A computed minibinder for restriction endonuclease fold toxin 9

The target is restriction endonuclease fold toxin 9, a bacterial protein.

Target sequence: MEIRWLIFYVIEPFKSGSILNYQIHKYIIRSKTYTKSSLKLGRQMHKQYMAHLHNPTKGRYKEYNEIPGIRPDFVDFNTGTIYELKPYNPRAIAQGKRQLKKYKRIFEQERGGKWKTVLHVY

Starting binder sequence: QLLSEDDEDIKEYNKQMKKRAKIAAKELKKIGFSKKQAKKLAKMLAKAPKPILVDGDEEAYMDYYYNIGNETLAYYYRLLQ

Here is the predicted structure of the unmutated complex.
């Protein structure tokens, strides 16, 4: 029994924001229409990406820039999570996975503990 | 001069967001939103970046939806008012 199936049937608050957002994103991803990599589109999407969540007093940093050689799209130090945004296409997804694997290694080396990764697409 | 290649890519992206918005609105209506609310919210959510589960890191995936995703959705819901 898949964990996603359990979430769907065990957690029932259809009006819960977190469950609603997950369900909607799941169905939208079923589309096989890829997003072509584009510099201008990418700049627009990165500008708004998680910008409303940037809050250093809560340990959340958009475009974290304190480690030479890398700039993760978003870091949450409270949860130990590193976020990256890529267009929804196979090549960009593979690149994003490689970037997040590198960031996870560096953050675990520099700060200790276990770090988590999330790859977002647009 | 005509549209640049990047401008054409943005136009195609916007076309795909229209398709995503239709799918999202259908799901929102199934869970109790009115047709009008579902249409507005779906347009906003269709533009939002979507998480993809990477390497089975389900804890981070759920952290996004429970802890950060609610702030994102609440922000968009306020914009519906």
């Amino acid at each position: 029994m898949e964990i996603r199936w359990l979430i769907f049937y065990v957690i029932e608050p259809f009006k819960s924001g977190s469950i609603l957002n997950y369900q909607i994103h799941k169905y939208i991803i079923r589309s096989k229409t890829y997003t072509k990599s584009s510099l201008k589109l990418g700049r627009q999407m990165h500008k708004q990406y998680m910008a409303h969540l940037h809050n250093p007093t809560k340990g959340r940093y958009k475009e974290y820039n304190e480690i030479p050689g890398i700039r993760p799209d978003f870091v949450d130090f409270n949860t130990g999570t590193i976020y990256e945004l890529k267009p929804y296409n196979p090549r960009a997804i593979a690149q994003g996975k490689r970037q997040l694997k590198k960031y996870k290694r560096i953050f675990e080396q520099e700060r200790g503990g276990k770090w988590k990764t999330v790859l977002h697409v647009y | 001069q005509l549209l640049s290649e990047d401008d054409e890519d943005i136009k195609e992206y916007n076309k795909q967001m229209k398709k995503r918005a239709k799918i999202a609105a259908k799901e929102l209506k199934k869970i109790g939103f009115s047709k009008k609310q579902a249409k507005k919210l779906a347009k906003m959510l269709a533009k939002a970046p979507k998480p993809i589960l990477v390497d089975g890191d389900e804890e981070a995936y759920m952290d996004y939806y429970y802890n950060i995703g609610n702030e994102t959705l609440a922000y968009y819901y306020r914009l519906l008012q």

The structures and binding effects described here are computed, not measured, and any of them could be wrong.

The first candidate carried I52E in the binder, and it was likely on par with the starting design, which stayed as the baseline. Position 52 sits in the binder's strand, where I52 lay against the target's I93 and V121. E52 touched I93 and L119 instead. The backbone hydrogen bonds with the target's L119 survived, which may be why a charged side chain was tolerated here.

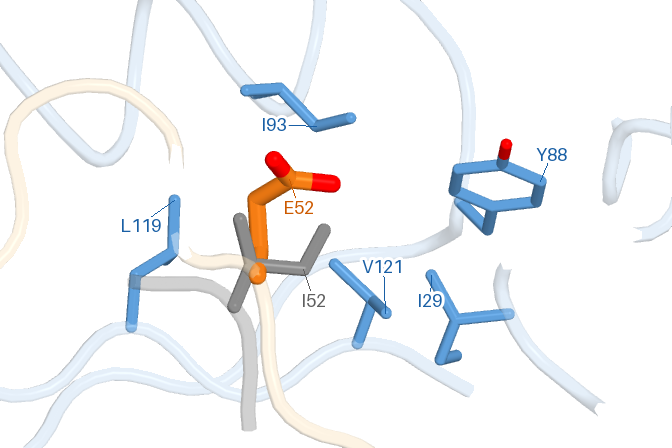
I52E in the binder, with the old side chain in gray, the new one in orange and the target's I93, L119 and V121 among the residues in blue. Only one of the repeated predictions is pictured each time, with dashes for its possible hydrogen bonds; the text follows the consensus of the predictions, so the two can differ.

The next mutation was E5R, near the start of the binder's first helix. It was predicted to be favorable for binding and became part of the baseline. E5 had only grazed the target's K36, and R5 placed a second positive charge near that lysine. Like charges repel, so the local contacts do not explain the gain.

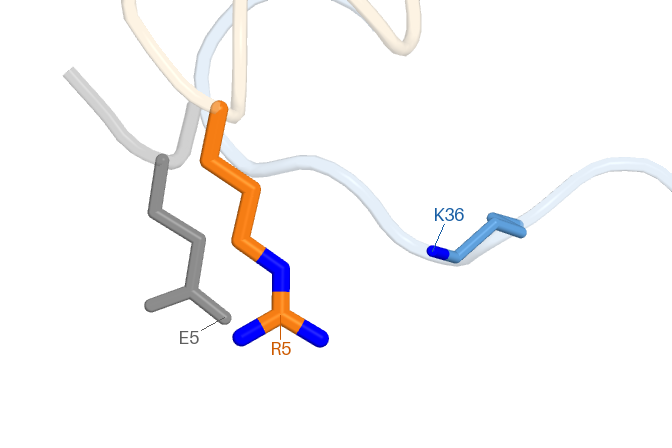
E5R in the binder, near the target's K36.

With R20L made on top of E5R, the binder was expected to bind the target better, and the mutation was kept. R20, in the first helix, had rested on the target's I28. L20 reached I28, S31 and K32. Nearby, E12 formed a salt bridge with K36, and Q16 hydrogen-bonded to K32 and to the backbone of T33. Removing a positive charge from a patch that holds I28 and K32 probably helped.

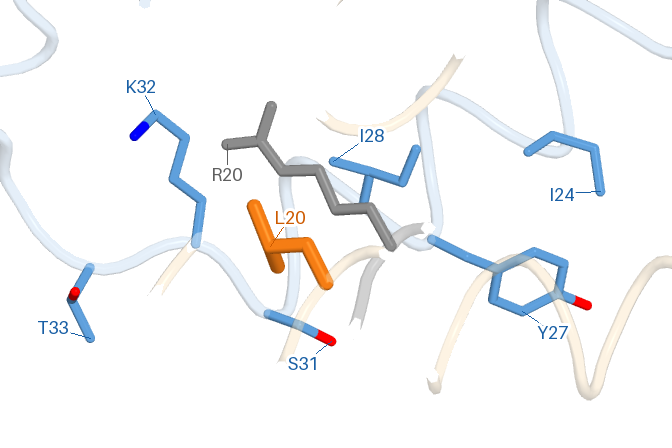
R20L in the binder, with the target's I28, S31 and K32 among the residues drawn.

Tagged N70G, the binder was predicted to bind the target as before, so the baseline did not change. N70 lies in the third helix, where it made only light contact with the target's F14, K15, G17 and S18. G70 still brushed F14 and S18. The asparagine side chain was probably contributing little in this pose.

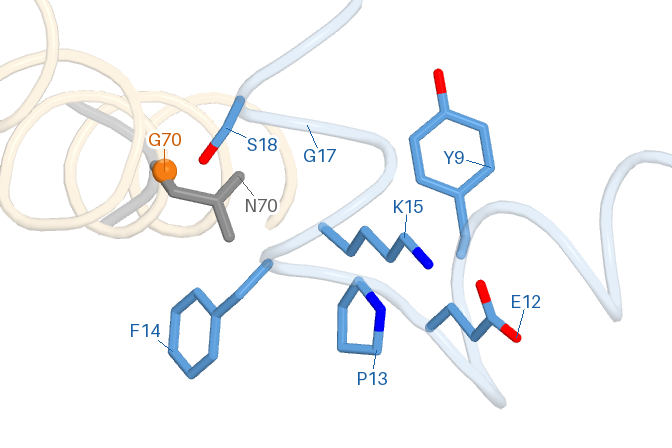
N70G in the binder, close to the target's F14, K15, G17 and S18.

When V54E was introduced into the baseline, binding to the target was predicted to hold steady, and the mutation was not carried forward. V54, at the end of the strand, had leaned on the target's K97 and L119. E54 kept no lasting contact, though the binder's E58 settled against Y22. The valine's contacts may therefore matter little to the total.

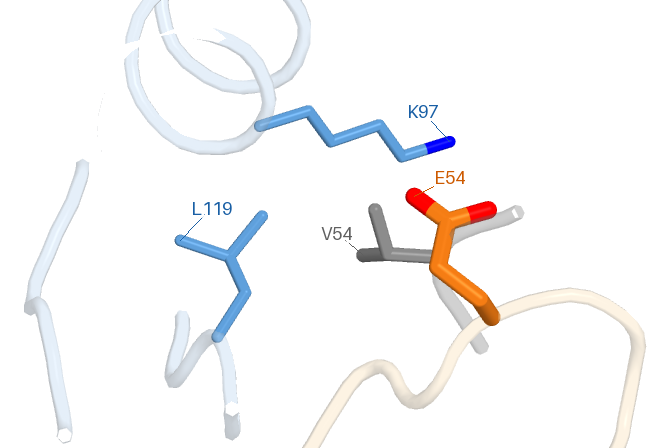
V54E in the binder, with the target's K97 and L119.

I23M, in the first helix, was likely a setback, and the baseline stood. I23 had only skimmed the target's S31, while M23 lay against Y27. The binder's I68 also gained contact with Y83, and A24 lost its contact with I28. On balance the candidate touched at least as much of the target as before, so the contacts do not account for the decline.

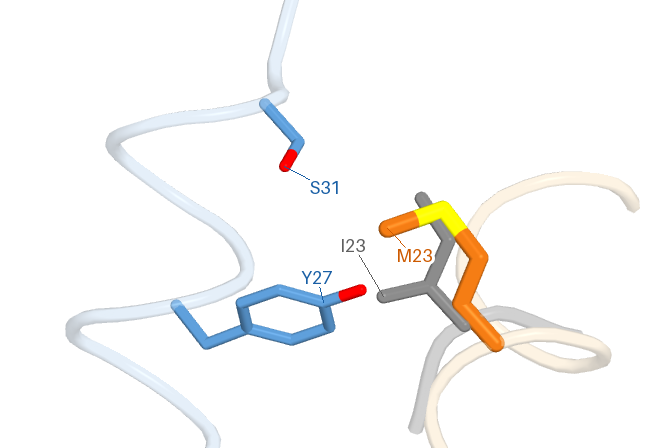
I23M in the binder, with the target's Y27 and S31.

The next candidate joined P51L, in the strand, with L73H, in the third helix, and was likely on par with the baseline, which was retained. L51 kept the proline's contact with the target's H120 and added V118, while H73 gained a hydrogen bond to N21. Against that, the binder's Y65 lost its hydrogen bond to H25, and V54 lost K97. Gains and losses may have canceled, but the two mutations cannot be judged separately.

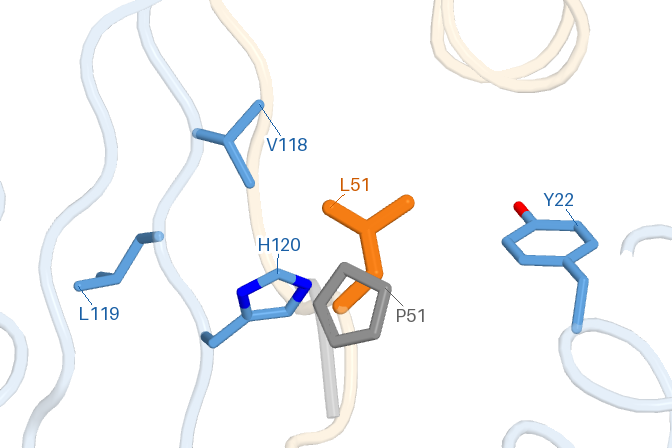
P51L in the binder, with the target's V118 and H120 among the residues drawn.

E71R, in the third helix, was predicted to be unfavorable for binding and was dropped. E71 had formed a salt bridge with the target's R60 and lain against L53. R71 put a positive charge beside R60 and lost both contacts. The salt bridge between the binder's E12 and K36 also disappeared. Repulsion between the two arginines is the likeliest reason for the decline.

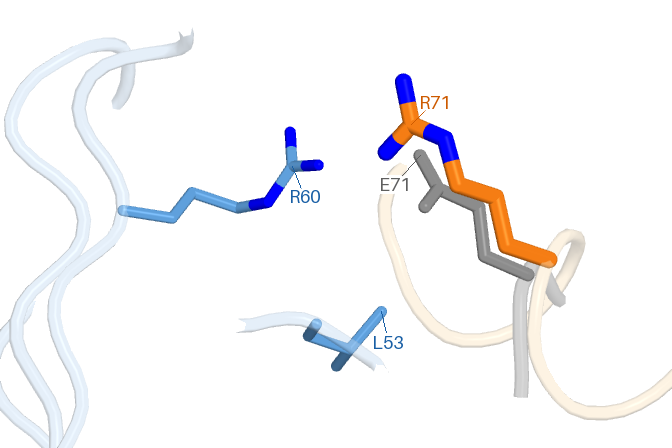
E71R in the binder, facing the target's R60 and L53.

With D7Y/E71F made, the binder was expected to bind the target equally well, so the baseline remained in place. In the first helix, Y7 replaced D7's salt bridge to the target's K40 with a hydrogen bond and packing against the same lysine. In the third, F71 gave up the R60 salt bridge and only grazed H52. The whole pose shifted, with E12 and Q16 losing their polar contacts and I23 gaining Y27 and S31. Unlike R71, F71 brings no charge to repel R60, which may have limited the cost.

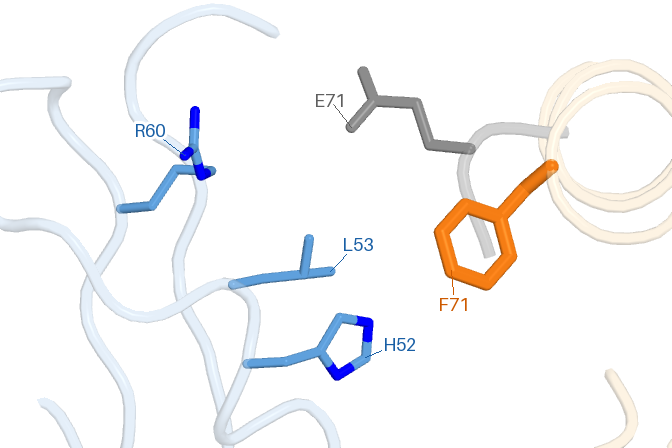
E71F in the binder, with the target's H52, L53 and R60.

Tagged L20T/Y65F, the binder was predicted to bind the target as before, and neither mutation was kept. T20 held on to the target's I28 but lost S31 and K32. F65, in the third helix, lost the tyrosine's side-chain hydrogen bond to H25, yet it still lay against N21, Y22 and H25, and its backbone still bonded to S18. The binder's Y61 picked up a hydrogen bond to H25, which may have made up for part of the loss.

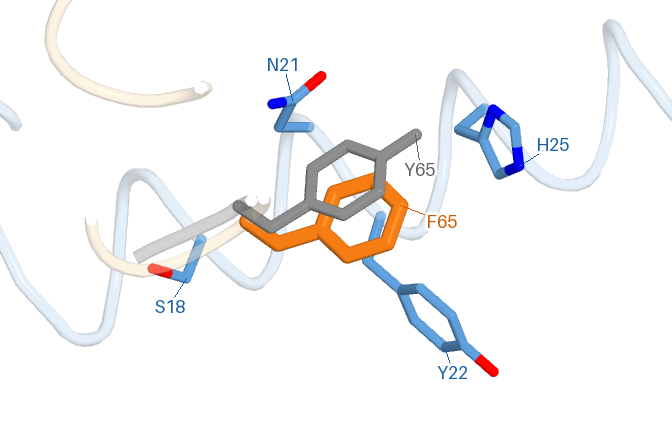
Y65F in the binder, among the target's S18, N21, Y22 and H25.

When E27D was introduced into the baseline, binding to the target was predicted to decline, and E27 was retained. This residue sits in the first helix, where it lay along the target's I24 and Y27. D27 carries the same charge on a shorter side chain and held no steady contact. The lost reach probably mattered, even though the binder's I23 moved onto Y27 and Y61 gained a hydrogen bond to the backbone of L119.

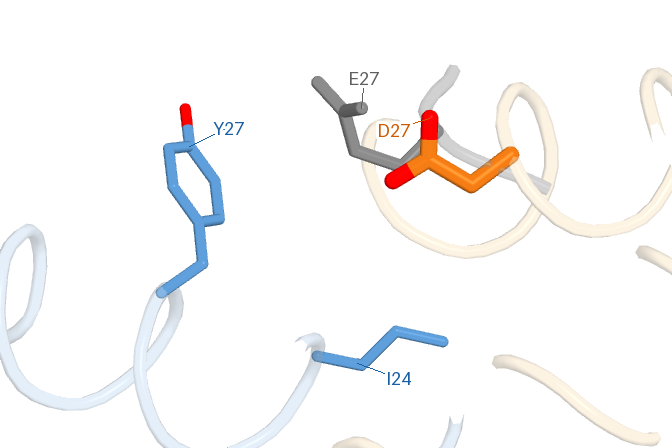
E27D in the binder, with the target's I24 and Y27.

G32E, in the loop after the first helix, was likely a severe setback, and the baseline was unchanged. Neither G32 nor E32 held a steady contact with the target. Elsewhere the binder's P49 gained L85 and N70 gained F14, while A24 lost I28. These contacts do not explain so large a drop. A larger, charged residue might disturb the binder's own turn, but nothing here shows that.

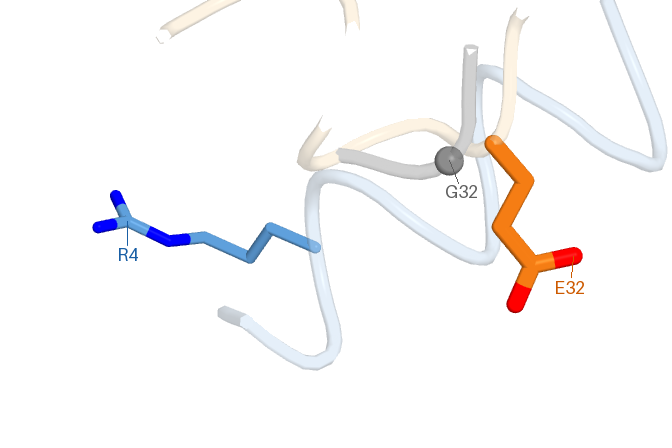
G32E in the binder, with the target's R4 nearby.

The candidate with L28K was likely a far poorer binder than the baseline, so L28 stayed. This first-helix residue rested on the target's I24. K28 kept that contact and gained a hydrogen bond to N21, but E12 and Q16 lost their polar contacts with K32, T33 and K36. Placing a positive charge against a nonpolar isoleucine was probably a poor trade.

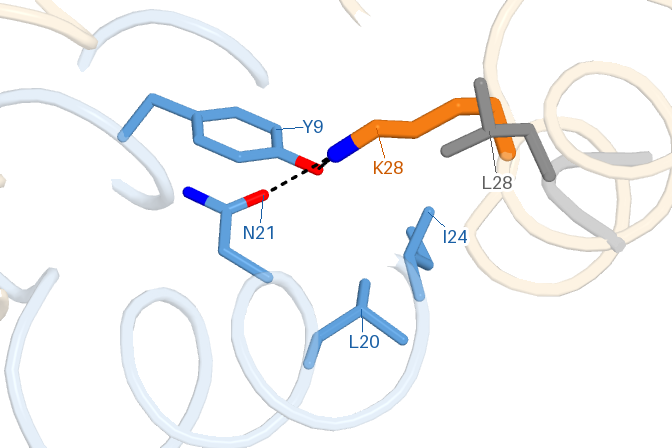
L28K in the binder, with the target's N21 and I24 among the residues drawn.

L20M was predicted to be unfavorable for binding, and the baseline kept its leucine. M20 still touched the target's I28 and S31 but lost K32. That loss is not a sufficient explanation, since T20 gave up the same contact and more in a candidate that held level, though alongside Y65F. The contacts leave the reason open.

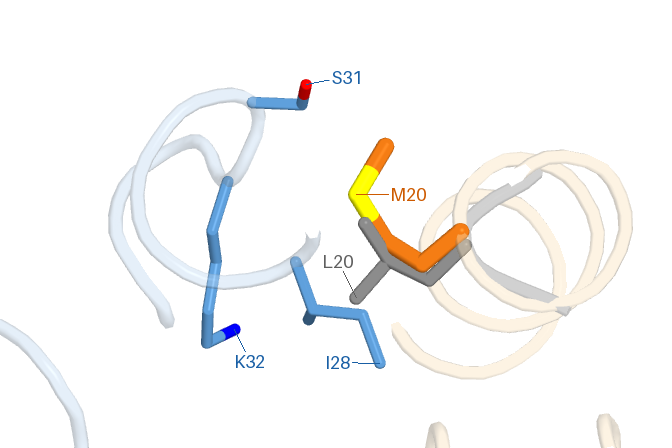
L20M in the binder, with the target's I28, S31 and K32.

With P51Y made, the binder was expected to bind the target worse, and P51 was kept. Y51 gained more than it lost locally: it held H120, added Y49 and L85, and hydrogen-bonded to the backbone of M45. However, the pose shifted, E12 lost its salt bridge with K36, and V54 lost K97. The much larger side chain may have fitted only by displacing the binder.

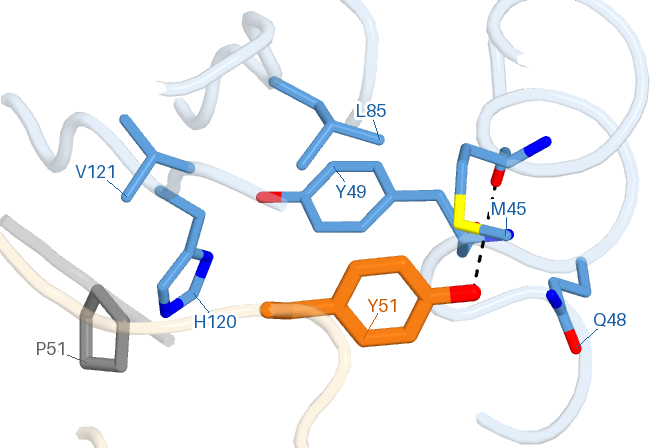
P51Y in the binder, with the old binder laid onto the new pose and the target's M45, Y49, L85 and H120 among the residues drawn.

Tagged A74I, the binder was predicted to bind the target as before, and the baseline carried on unaltered. A74, in the third helix, had just reached the target's P13, and I74 made no steady contact. A bulkier nonpolar side chain probably finds too little surface here to make a difference.

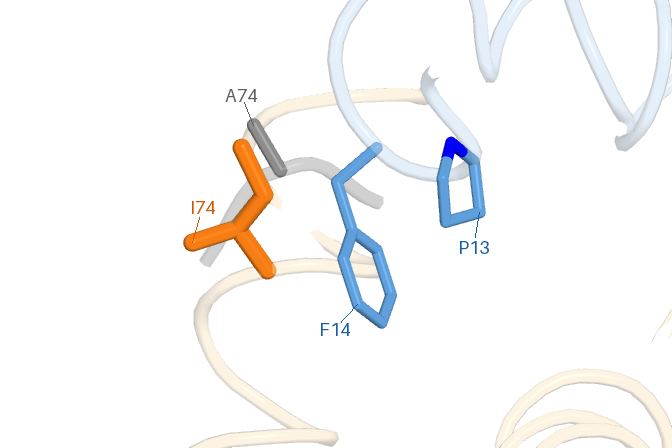
A74I in the binder, near the target's P13 and F14.

When I31A/K50I was introduced into the baseline, binding to the target was predicted to improve, and both mutations were carried forward. At the end of the first helix, A31 still touched the target's L20. In the strand, I50 kept H25, I28 and the backbone hydrogen bonds with V121, but let go of I29 and K32. Removing a positive charge near K32 may have helped, though the pair was never split to show which mutation mattered.

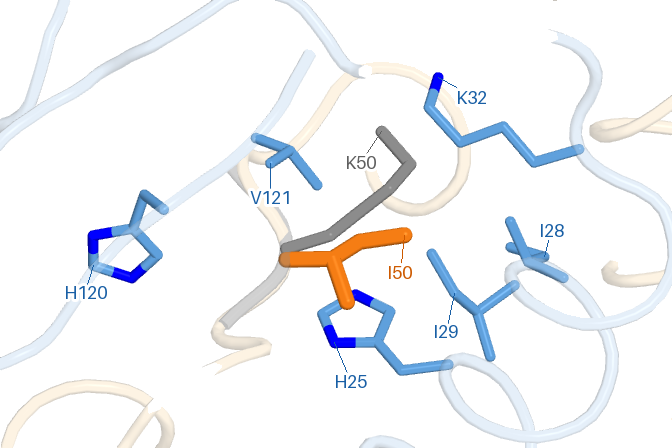
K50I in the binder, with the target's H25, I28, K32 and V121 among the residues drawn.

A24K, in the first helix, was likely a major setback, and A24 was retained. The small alanine had sat lightly beside the target's I24 and I28, and K24 lay against I28. Meanwhile the binder's Y65 and N70 both lost their hydrogen bonds to S18. A long, charged side chain probably suits this nonpolar spot poorly.

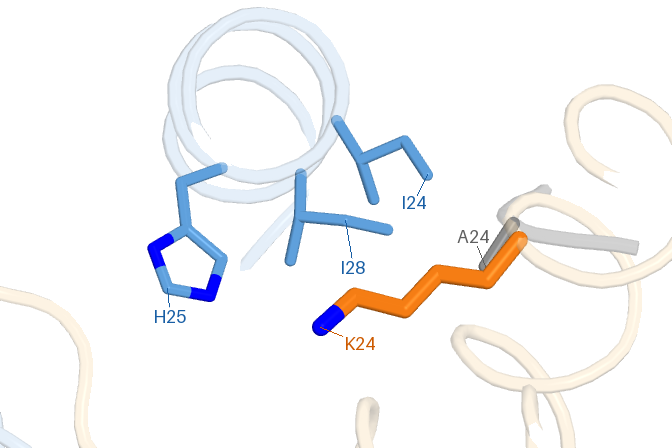
A24K in the binder, with the target's I24, H25 and I28.

The candidate with L53F was likely on par with the baseline, so L53 remained. In the strand, L53 had lain against the target's K97 and L119. F53 lost that side-chain packing but kept its backbone hydrogen bonds with L119, which may be what counts most at this position.

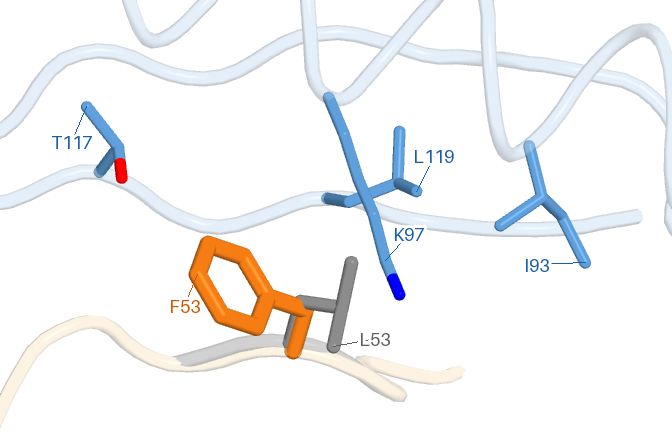
L53F in the binder, with the target's K97 and L119 among the residues drawn.

The overall best design was therefore the one carrying E5R, R20L, I31A and K50I. It was predicted to bind far better than the starting design.

Final binder sequence: QLLSRDDEDIKEYNKQMKKLAKIAAKELKKAGFSKKQAKKLAKMLAKAPIPILVDGDEEAYMDYYYNIGNETLAYYYRLLQ

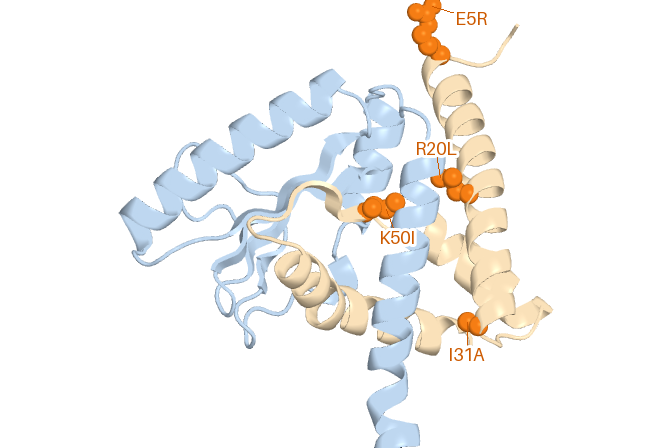
The whole final complex, with the target in pale blue, the binder in pale orange and the side chains that differ from the start as orange spheres.

The predictions favor a binder whose first helix lays nonpolar side chains along the target's L20, I24 and I28. Leucine did best at position 20, a small residue suited 24, and leucine suited 28. Lysine at 24 or 28 is best avoided. Position 27 favors glutamate over the shorter aspartate.

The target's K36 and K40 offer partners for acids at 6, 7, 9 and 12, though E5R shows that a positive charge nearby need not hurt, and D7Y held level alongside E71F. At 71, glutamate can pair with R60. Arginine there is the choice to avoid.

In the strand, the backbone pairing with L119 and V121 seems to matter more than the exact side chain at 52 and 53. Isoleucine at 50 is favored, with the caution that it arrived together with I31A. At 51, proline was predicted to do better than bulky tyrosine. In the third helix, an aromatic residue at 65 fits among N21, Y22 and H25, while 70 and 74 appear to have little influence. Finally, the predictions favor leaving G32 alone, even though it touches nothing on the target.